Side-chain replacements in an antibody Fv modelled against a UPF0033 domain-containing protein

The target was a UPF0033 domain-containing protein from Streptomycetaceae.

Target sequence: MTAAGEADITVDGTGLLCVTLLLGLRAAIEDAAPGTHVHVMATDPAAPLDLPAWCHMTGHHYLGPVPNTAEPPVYALRLTTDARPTHPDAPWHTTEPSAGRREFT

Starting Fv, with VH and VL each numbered sequentially: VH: EVQLVQSGAEVKKPGSSVKVSCKASGGSFRIFFFSWVRQAPGQGLEWMGAISPIVGKPNYAQKFQGRVTITADESTSTAYMELSSLRSEDTAVYYCARALGFSSALDYWGQGTLVTVSS VL: NFMLTQPHSVSESPGKTVTISCTRSSGSIALYYAQWYQQRPGSAPTTVIYESSKRPSGVPDRFSGSIDSSSNSASLTISGLKTEDEADYYCQSVDTSRLARVFGGGTKLTVL

Predicted complex (target, then binder):
Amino acid sequence: MTAAGEADITVDGTGLLCVTLLLGLRAAIEDAAPGTHVHVMATDPAAPLDLPAWCHMTGHHYLGPVPNTAEPPVYALRLTTDARPTHPDAPWHTTEPSAGRREFT
Amino acid sequence: EVQLVQSGAEVKKPGSSVKVSCKASGGSFRIFFFSWVRQAPGQGLEWMGAISPIVGKPNYAQKFQGRVTITADESTSTAYMELSSLRSEDTAVYYCARALGFSSALDYWGQGTLVTVSS
Amino acid sequence: NFMLTQPHSVSESPGKTVTISCTRSSGSIALYYAQWYQQRPGSAPTTVIYESSKRPSGVPDRFSGSIDSSSNSASLTISGLKTEDEADYYCQSVDTSRLARVFGGGTKLTVL
Repeated sequence: MTAAGEADITVDGTGLLCVTLLLGLRAAIEDAAPGTHVHVMATDPAAPLDLPAWCHMTGHHYLGPVPNTAEPPVYALRLTTDARPTHPDAPWHTTEPSAGRREFT
Repeated sequence: EVQLVQSGAEVKKPGSSVKVSCKASGGSFRIFFFSWVRQAPGQGLEWMGAISPIVGKPNYAQKFQGRVTITADESTSTAYMELSSLRSEDTAVYYCARALGFSSALDYWGQGTLVTVSS
Repeated sequence: NFMLTQPHSVSESPGKTVTISCTRSSGSIALYYAQWYQQRPGSAPTTVIYESSKRPSGVPDRFSGSIDSSSNSASLTISGLKTEDEADYYCQSVDTSRLARVFGGGTKLTVL
């Protein structure tokens, strides 16, 4: 039950499968600053499986379920500085140059 | 390159158990779901269950609930499937396969492990 | 709990087009993307279509996938058939209420 009581952005994923939910999440946070707290409303039973994995892949910090939310369940995350955006039509693919590529020119 | 390398073929007696391993290399282990899918001789694919190493909680097909145990070991990048109370109809090739999201395609598959259950 | 029904077998000549259907018995197939896997004899399956209509890198564009909501089915279409396309093809969808993957029964494609 960490730091999940307040949100800067709320994403309504009620009734959506996680693939569609994650596309909407990407769009909602596209211009948001690091440190932004995000609440994701999600009814897909896969959400508590997919959201931690997605956060780990992108580099955002997954905060877990928000206490006393079930109608719908709400999950919290915090945006991070080094996170990598995903493709607009492929929620499980990050964009370049998230591979850490550096130029030494 | 991504590879899933499974343990070798096994011959088992009815009533025993088998544990098949699936070692992942060439990618991050903990962000993927690892599924186990079996295929009896001449038959189709049958999903048995999956685990997310991050969540640490497996999900099982109802048919196998109570007989299957799926685990993951992040330190060795290895997923495991154990099937107990073996019967002759459990003779099959057992595949591990991974996906990024629960509903996503299984993008890489292991080579398969033949388990033969005979008396 | 639903079934995915595929024809047991289909055949067609090289250069022609074949379509393999996958009908979902309950719940909307359009809500839960369909995947298609190819399995050649003696080999593990590989993905040829994901998210109902997308191709992984390396899959030829003669493979295509579609959804028909009115028949509650997914389809895999292979145009310009080659002998190397001879394989078993499986569709797959998700039962999120049980957190399970469900495969169709498979279709044997013969290229005559």

Nothing was measured in the laboratory: the structures were predicted, and every outcome was judged from a computed score.

(1) The first design put aspartate in place of VH Leu100 and phenylalanine in place of VL Leu99. Predicted binding was greatly reduced relative to the starting Fv, which remained the baseline. VH Leu100, in CDR-H3, had rested against target Trp92, and VL Leu99, in CDR-L3, against target Pro45, Ala46 and Leu49. The variant could not be placed reliably on the target. A charge beside the indole ring or crowding by phenylalanine might have been responsible.

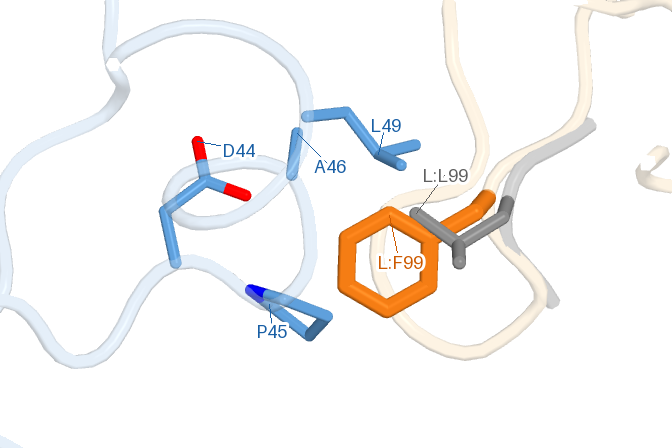
Phenylalanine (orange) in place of VL Leu99 (gray), laid onto the baseline pose, with target Asp44, Pro45, Ala46 and Leu49 in blue. The close-ups each come from a single predicted structure, whose polar contacts are dashed; the text follows the consensus of the predictions, so the two can differ.

(2) Serine in place of VH Val55 was computed to be unfavorable and was not kept. The valine, in CDR-H2, had met Leu49 on a target helix, whereas the serine design gave no dependable model of the complex. Serine is smaller and polar, so it probably covered this hydrophobic side chain less well.

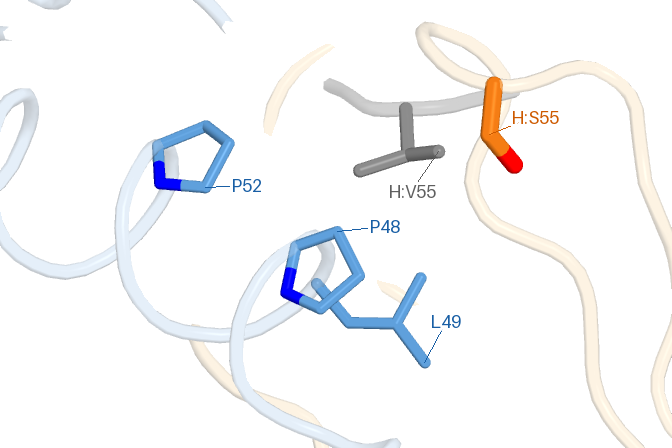
Serine in place of VH Val55, with target Pro48, Leu49 and Pro52.

(3) With isoleucine in place of VL Tyr33, predicted binding was essentially unchanged, and the baseline stood. Both side chains reached target Val19 from CDR-L1, but the Fv shifted its position. VL Tyr50 gained a contact with target His93, while VH Arg30 lost target His56 and VH Ile31 lost target Met57. An aromatic ring therefore seemed dispensable for covering Val19.

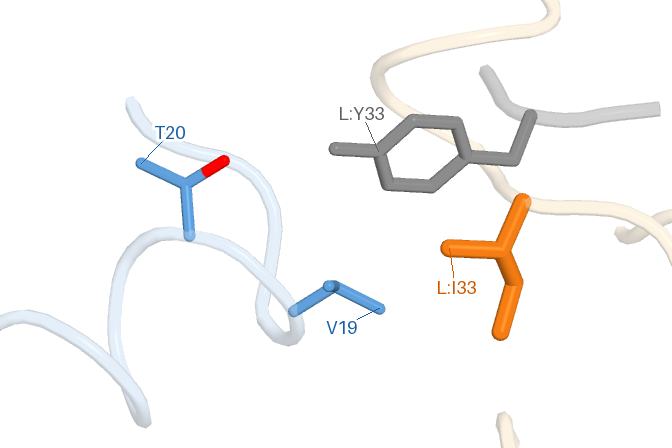
Isoleucine in place of VL Tyr33, with target Val19 and Thr20.

(4) Methionine in place of VL Leu99 was inferior by the score, so leucine stayed. Its contacts with target Pro45, Ala46 and Leu49 could not be compared with those of methionine, because the new pose was uncertain. Since both residues are hydrophobic and similar in size, the result suggested that this patch preferred the branched shape of leucine to a flexible, linear chain.

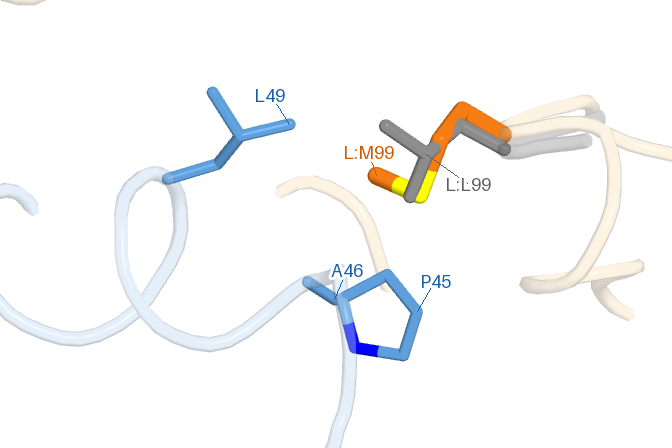
Methionine in place of VL Leu99, with target Pro45, Ala46 and Leu49.

(5) This design carried isoleucine in place of both VH Leu100 and VH Ser104. It was computed to be about neutral and was not adopted. Within CDR-H3, Ile100 kept the contact with target Trp92 and added target Met57, while Ile104 lay against the tryptophan that serine had only grazed. Elsewhere, VH Ile54 lost target Ala53, which may have offset the added nonpolar contact.

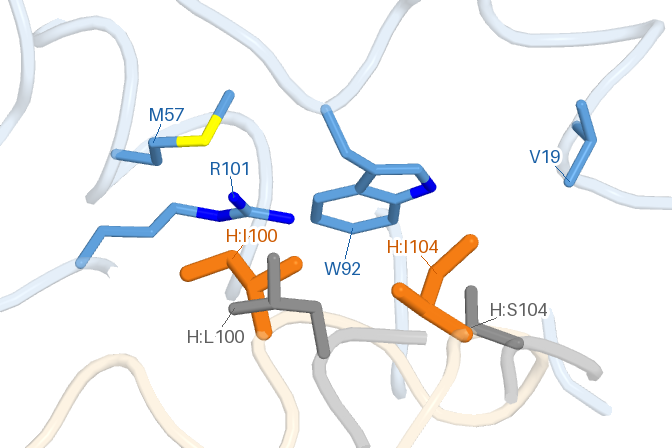
Isoleucine in place of VH Leu100 and VH Ser104, with target Val19, Met57, Trp92 and Arg101.

(6) Arginine in place of VH Ile54 was combined with asparagine in place of VL Glu51. Computed binding went down, and neither was retained. Ile54, in CDR-H2, had sat against target Pro52, Ala53 and His56, whereas Glu51, in CDR-L2, had only brushed target Val19. No trustworthy pose emerged. A long, charged side chain plausibly fitted the helix surface poorly, although the VL replacement may also have contributed.

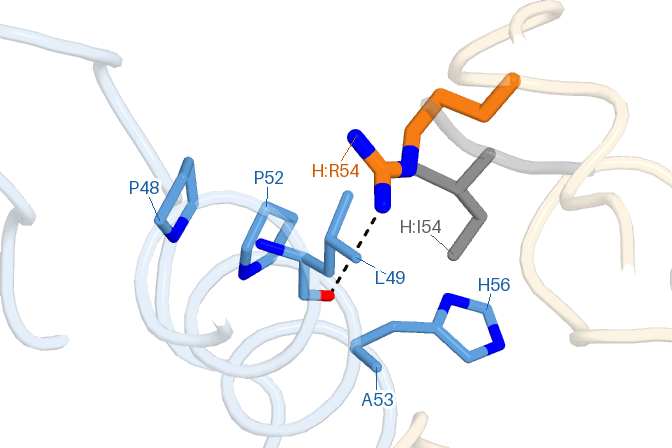
Arginine in place of VH Ile54, with target Pro48, Leu49, Pro52, Ala53 and His56.

(7) Alanine in place of VH Pro58 was combined with lysine in place of VL Leu31. Predicted binding was greatly improved, and this design became the baseline. VH position 58, in CDR-H2, made no consistent target contact before or after. In CDR-L1, the leucine had grazed target Leu17, and the lysine grazed both Gly15 and Leu17. VH Val55 also gained target Pro52. These modest changes did not explain so large an effect. Removing proline may have relaxed CDR-H2, or lysine may have suited the interface edge, but neither was tested alone.

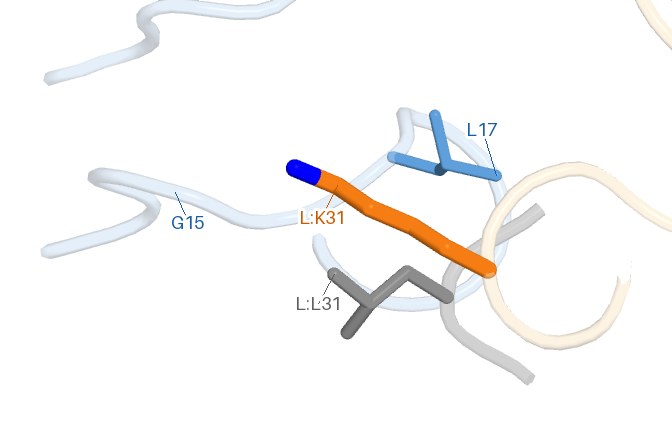
Lysine in place of VL Leu31, with target Gly15 and Leu17.

(8) Proline in place of VH Leu100 was far inferior to the new baseline by the score and was discarded. Proline still lay against target Trp92, as leucine had, so the contacts offered no explanation. Its ring restricts the backbone and removes an amide hydrogen, which may have disturbed the shape of CDR-H3.

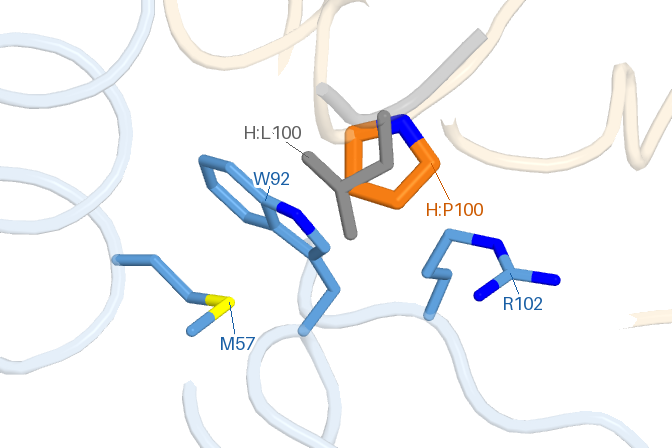
Proline in place of VH Leu100, with target Met57, Trp92 and Arg102.

(9) With proline in place of VH Ser28 and aspartate in place of VH Ser104, computed binding went down sharply, and both serines were retained. Ser28, in CDR-H1, had lacked a stable partner, and proline only skimmed target Ala99. Aspartate made fuller contact with target Trp92 than Ser104 had. Partly burying a carboxylate against that ring could have been costly, as could stiffening CDR-H1.

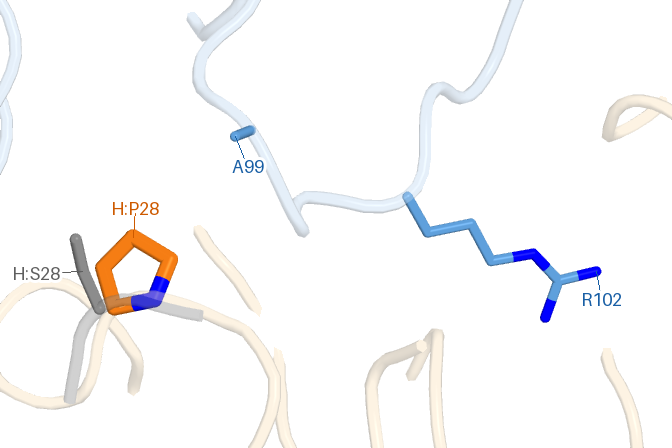
Proline in place of VH Ser28, with target Ala99 and Arg102.

(10) Glycine in place of VH Asp107, together with alanine in place of VL Leu99, was computed to be strongly unfavorable and was set aside. In the baseline, Asp107 of CDR-H3 had met target Phe104, and VL Leu99 had covered target Pro45 and Ala46. The variant's binding mode could not be modelled with confidence. Alanine was perhaps too short for the leucine's patch, while glycine may have loosened the base of CDR-H3.

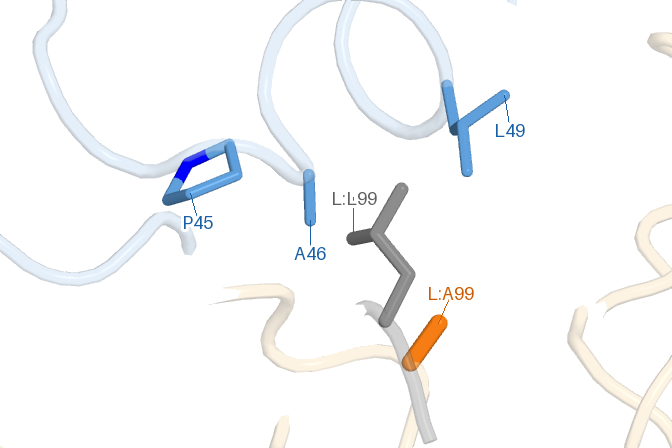
Alanine in place of VL Leu99, with target Pro45, Ala46 and Leu49.

(11) The next design had leucine in place of VH Ala105 and isoleucine in place of VH Asp107. Predicted binding was reduced, leaving the baseline as it was. Both original CDR-H3 residues had touched target Phe104, but neither successor held a lasting target contact, and VH Ile54 lost target Ala53. VH Ser103 gained a hydrogen bond to target Asp50, VH Ser104 settled against target Trp92, and VL Thr96 reached target Asp44. These gains apparently did not make up for the losses.

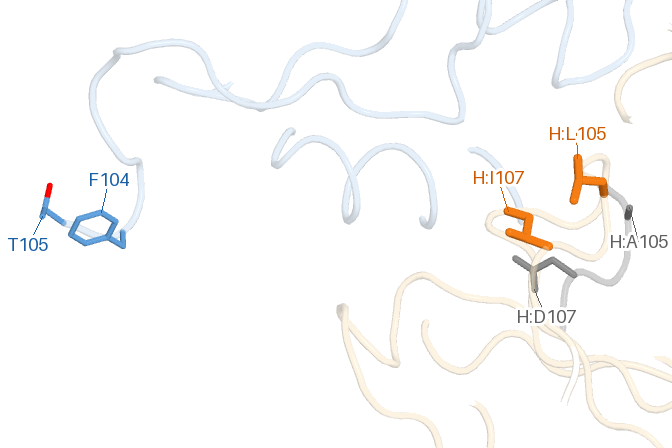
Leucine in place of VH Ala105 and isoleucine in place of VH Asp107, with target Phe104 and Thr105.

(12) Leucine in place of VH Arg30 and glutamine in place of VH Leu100 together left predicted binding about unchanged, and were not carried forward. Leucine preserved the CDR-H1 contact with target His56. Glutamine stayed against target Trp92 and added a hydrogen bond to its backbone. An uncharged polar residue thus appeared tolerable at VH position 100, although opposing effects of the two replacements could have cancelled.

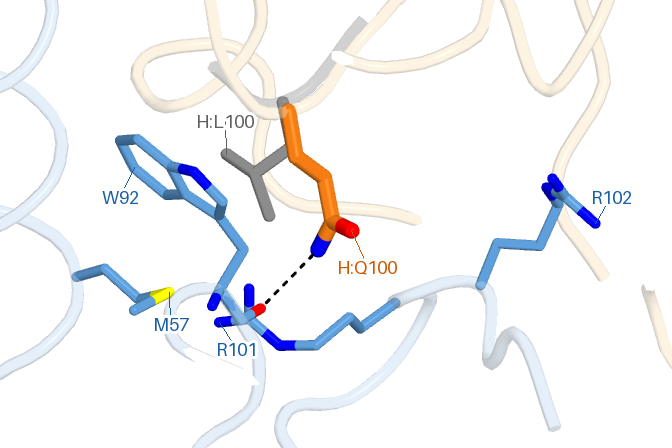
Glutamine in place of VH Leu100, with target Met57, Trp92, Arg101 and Arg102.

(13) A design with aspartate in place of VH Ser28 and isoleucine in place of VH Val55 was markedly inferior by the score and was dropped. Aspartate formed a hydrogen bond to target His56, where serine had no regular partner, and isoleucine kept the valine's contacts with target Leu49 and Pro52. The contacts did not account for the decline. The cost of desolvating aspartate and the extra bulk of isoleucine were both possible causes.

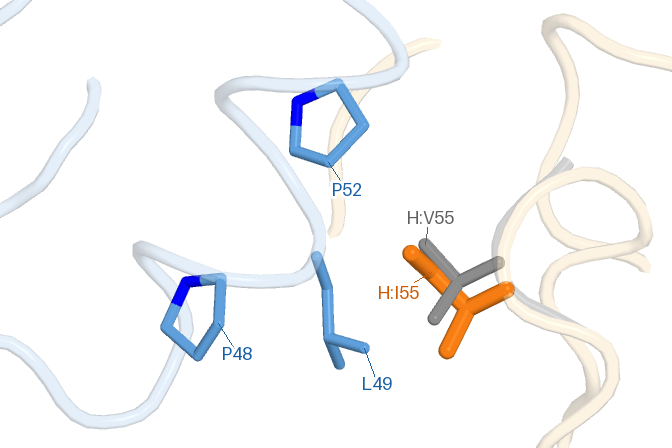
Isoleucine in place of VH Val55, with target Pro48, Leu49 and Pro52.

(14) With isoleucine in place of VH Arg30, computed binding went up, and the design became the baseline. Isoleucine lay against target His56, as arginine had, and neighboring VH Ile31 gained target Ala53. A compact, β-branched side chain may have seated CDR-H1 more closely on the helix. Leucine had brought no net gain here in design 12, so either shape mattered or the accompanying replacement had masked a benefit.

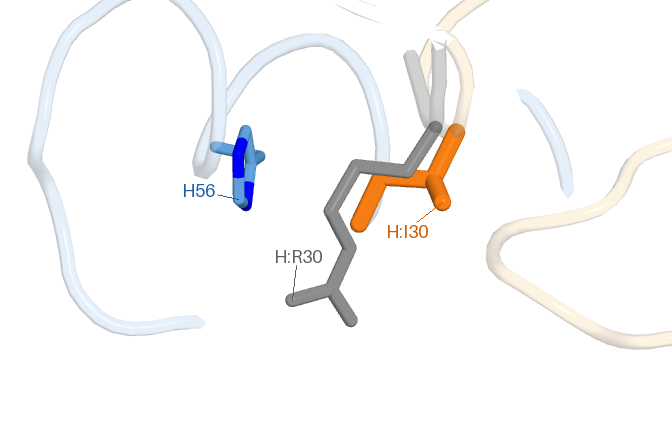
Isoleucine in place of VH Arg30, with target His56.

(15) Phenylalanine in place of VL Tyr33 was roughly level with the baseline by the score, and tyrosine stayed. The ring remained against target Val19 and also reached target Leu17. Taken with design 3, this suggested that the position mainly supplied nonpolar surface and that the tyrosine hydroxyl contributed little.

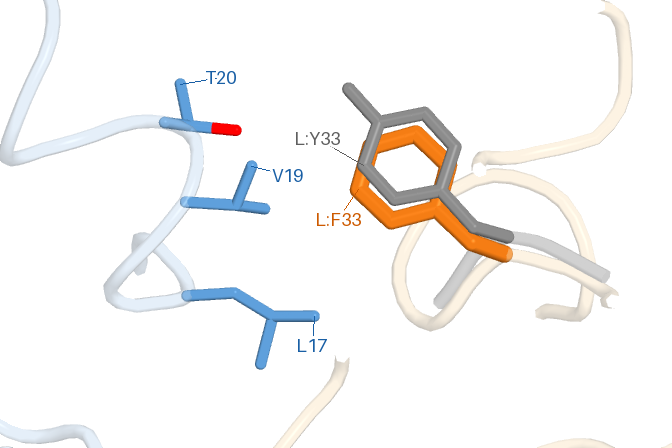
Phenylalanine in place of VL Tyr33, with target Leu17, Val19 and Thr20.

(16) Proline in place of VH Gly26 left predicted binding effectively unchanged and was not adopted. Neither residue engaged the target consistently from this position at the start of CDR-H1. The loop seemed able to accommodate a backbone restriction away from the interface.

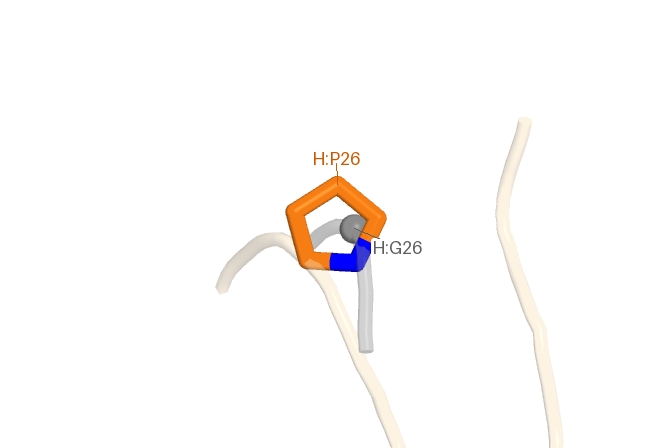
Proline in place of VH Gly26, with no target residue near enough to be drawn.

(17) Tyrosine in place of VH Ser103, paired with phenylalanine in place of VL Tyr33, was computed to be favorable, and both were kept. The CDR-H3 serine had only brushed target Leu17. Tyrosine spread across target Leu17, Cys18, Val19 and Asp44 and formed a hydrogen bond to Asp44. VL Phe33 stayed against target Val19, while VL Lys31, Thr96 and Leu99 gained contacts with target Leu17, Pro45 and Leu49, respectively. Because phenylalanine alone had been neutral in design 15, the gain probably came from VH Tyr103, whose ring and hydroxyl suited a nonpolar patch bordered by a carboxylate.

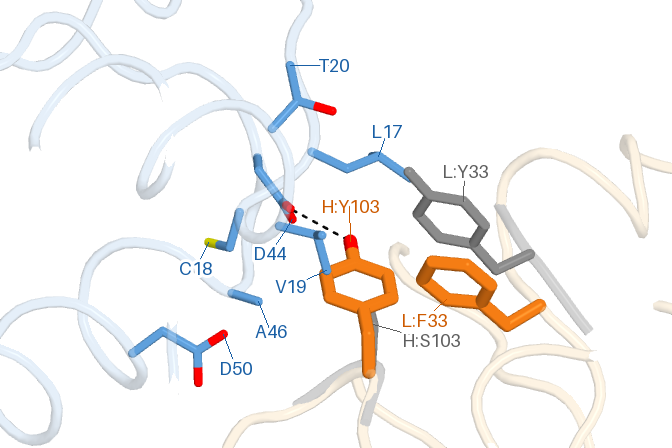
Tyrosine in place of VH Ser103 and phenylalanine in place of VL Tyr33, with target Leu17, Cys18, Val19, Thr20, Asp44, Ala46 and Asp50.

Design 17 was the best overall, with a confidently modelled interface and predicted binding greatly improved over the starting Fv. It carried the replacements from designs 7, 14 and 17: Ile30, Ala58 and Tyr103 in VH, and Lys31 and Phe33 in VL.

Final sequence: VH: EVQLVQSGAEVKKPGSSVKVSCKASGGSFIIFFFSWVRQAPGQGLEWMGAISPIVGKANYAQKFQGRVTITADESTSTAYMELSSLRSEDTAVYYCARALGFYSALDYWGQGTLVTVSS VL: NFMLTQPHSVSESPGKTVTISCTRSSGSIAKYFAQWYQQRPGSAPTTVIYESSKRPSGVPDRFSGSIDSSSNSASLTISGLKTEDEADYYCQSVDTSRLARVFGGGTKLTVL

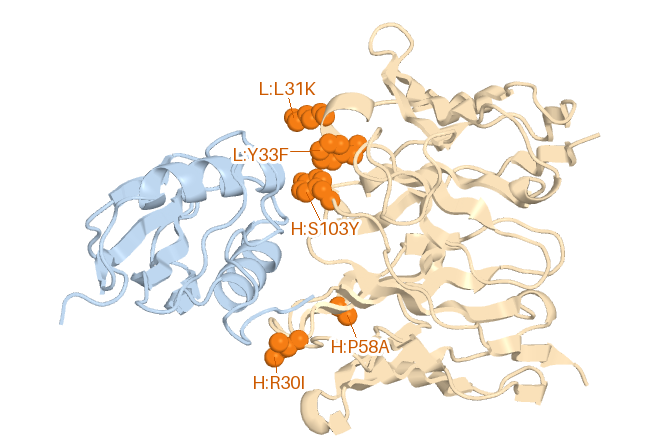
The whole final complex, with the target in pale blue, the Fv in pale orange and the side chains that differ from the start as orange spheres.

Taken together, the predictions favored a largely nonpolar interface with closely fitted side chains. Along the target's helical surface, VH Ile30, Ile31, Phe33, Ile54, Val55 and Lys57 together covered Leu49, Pro52, Ala53, His56 and Met57. Isoleucine was preferred to arginine at VH position 30, and valine to serine at VH position 55. Nearby, VH Phe102 met target Ala46 and made a backbone hydrogen bond to target Asp50, while leucine was the best residue tried at VL position 99, against target Pro45, Ala46 and Leu49.

Around target Leu17, Val19 and Asp44, the predictions favored tyrosine at VH position 103, whereas VL position 33 accepted tyrosine, phenylalanine or isoleucine. Against target Trp92, VH position 100 was served by leucine, with isoleucine and glutamine tolerated in paired replacements. VH Ala58 and VL Lys31 were favored as a pair, their separate roles unresolved.

The clearest replacements to avoid were serine at VH position 55, methionine at VL position 99 and proline at VH position 100. Paired replacements argued less directly against arginine at VH position 54, aspartate beside target Trp92, and changes to VH Ser28, Ala105 or Asp107. An added hydrogen bond or nonpolar contact was by itself a poor guide, since several designs gained one without any improvement in predicted binding.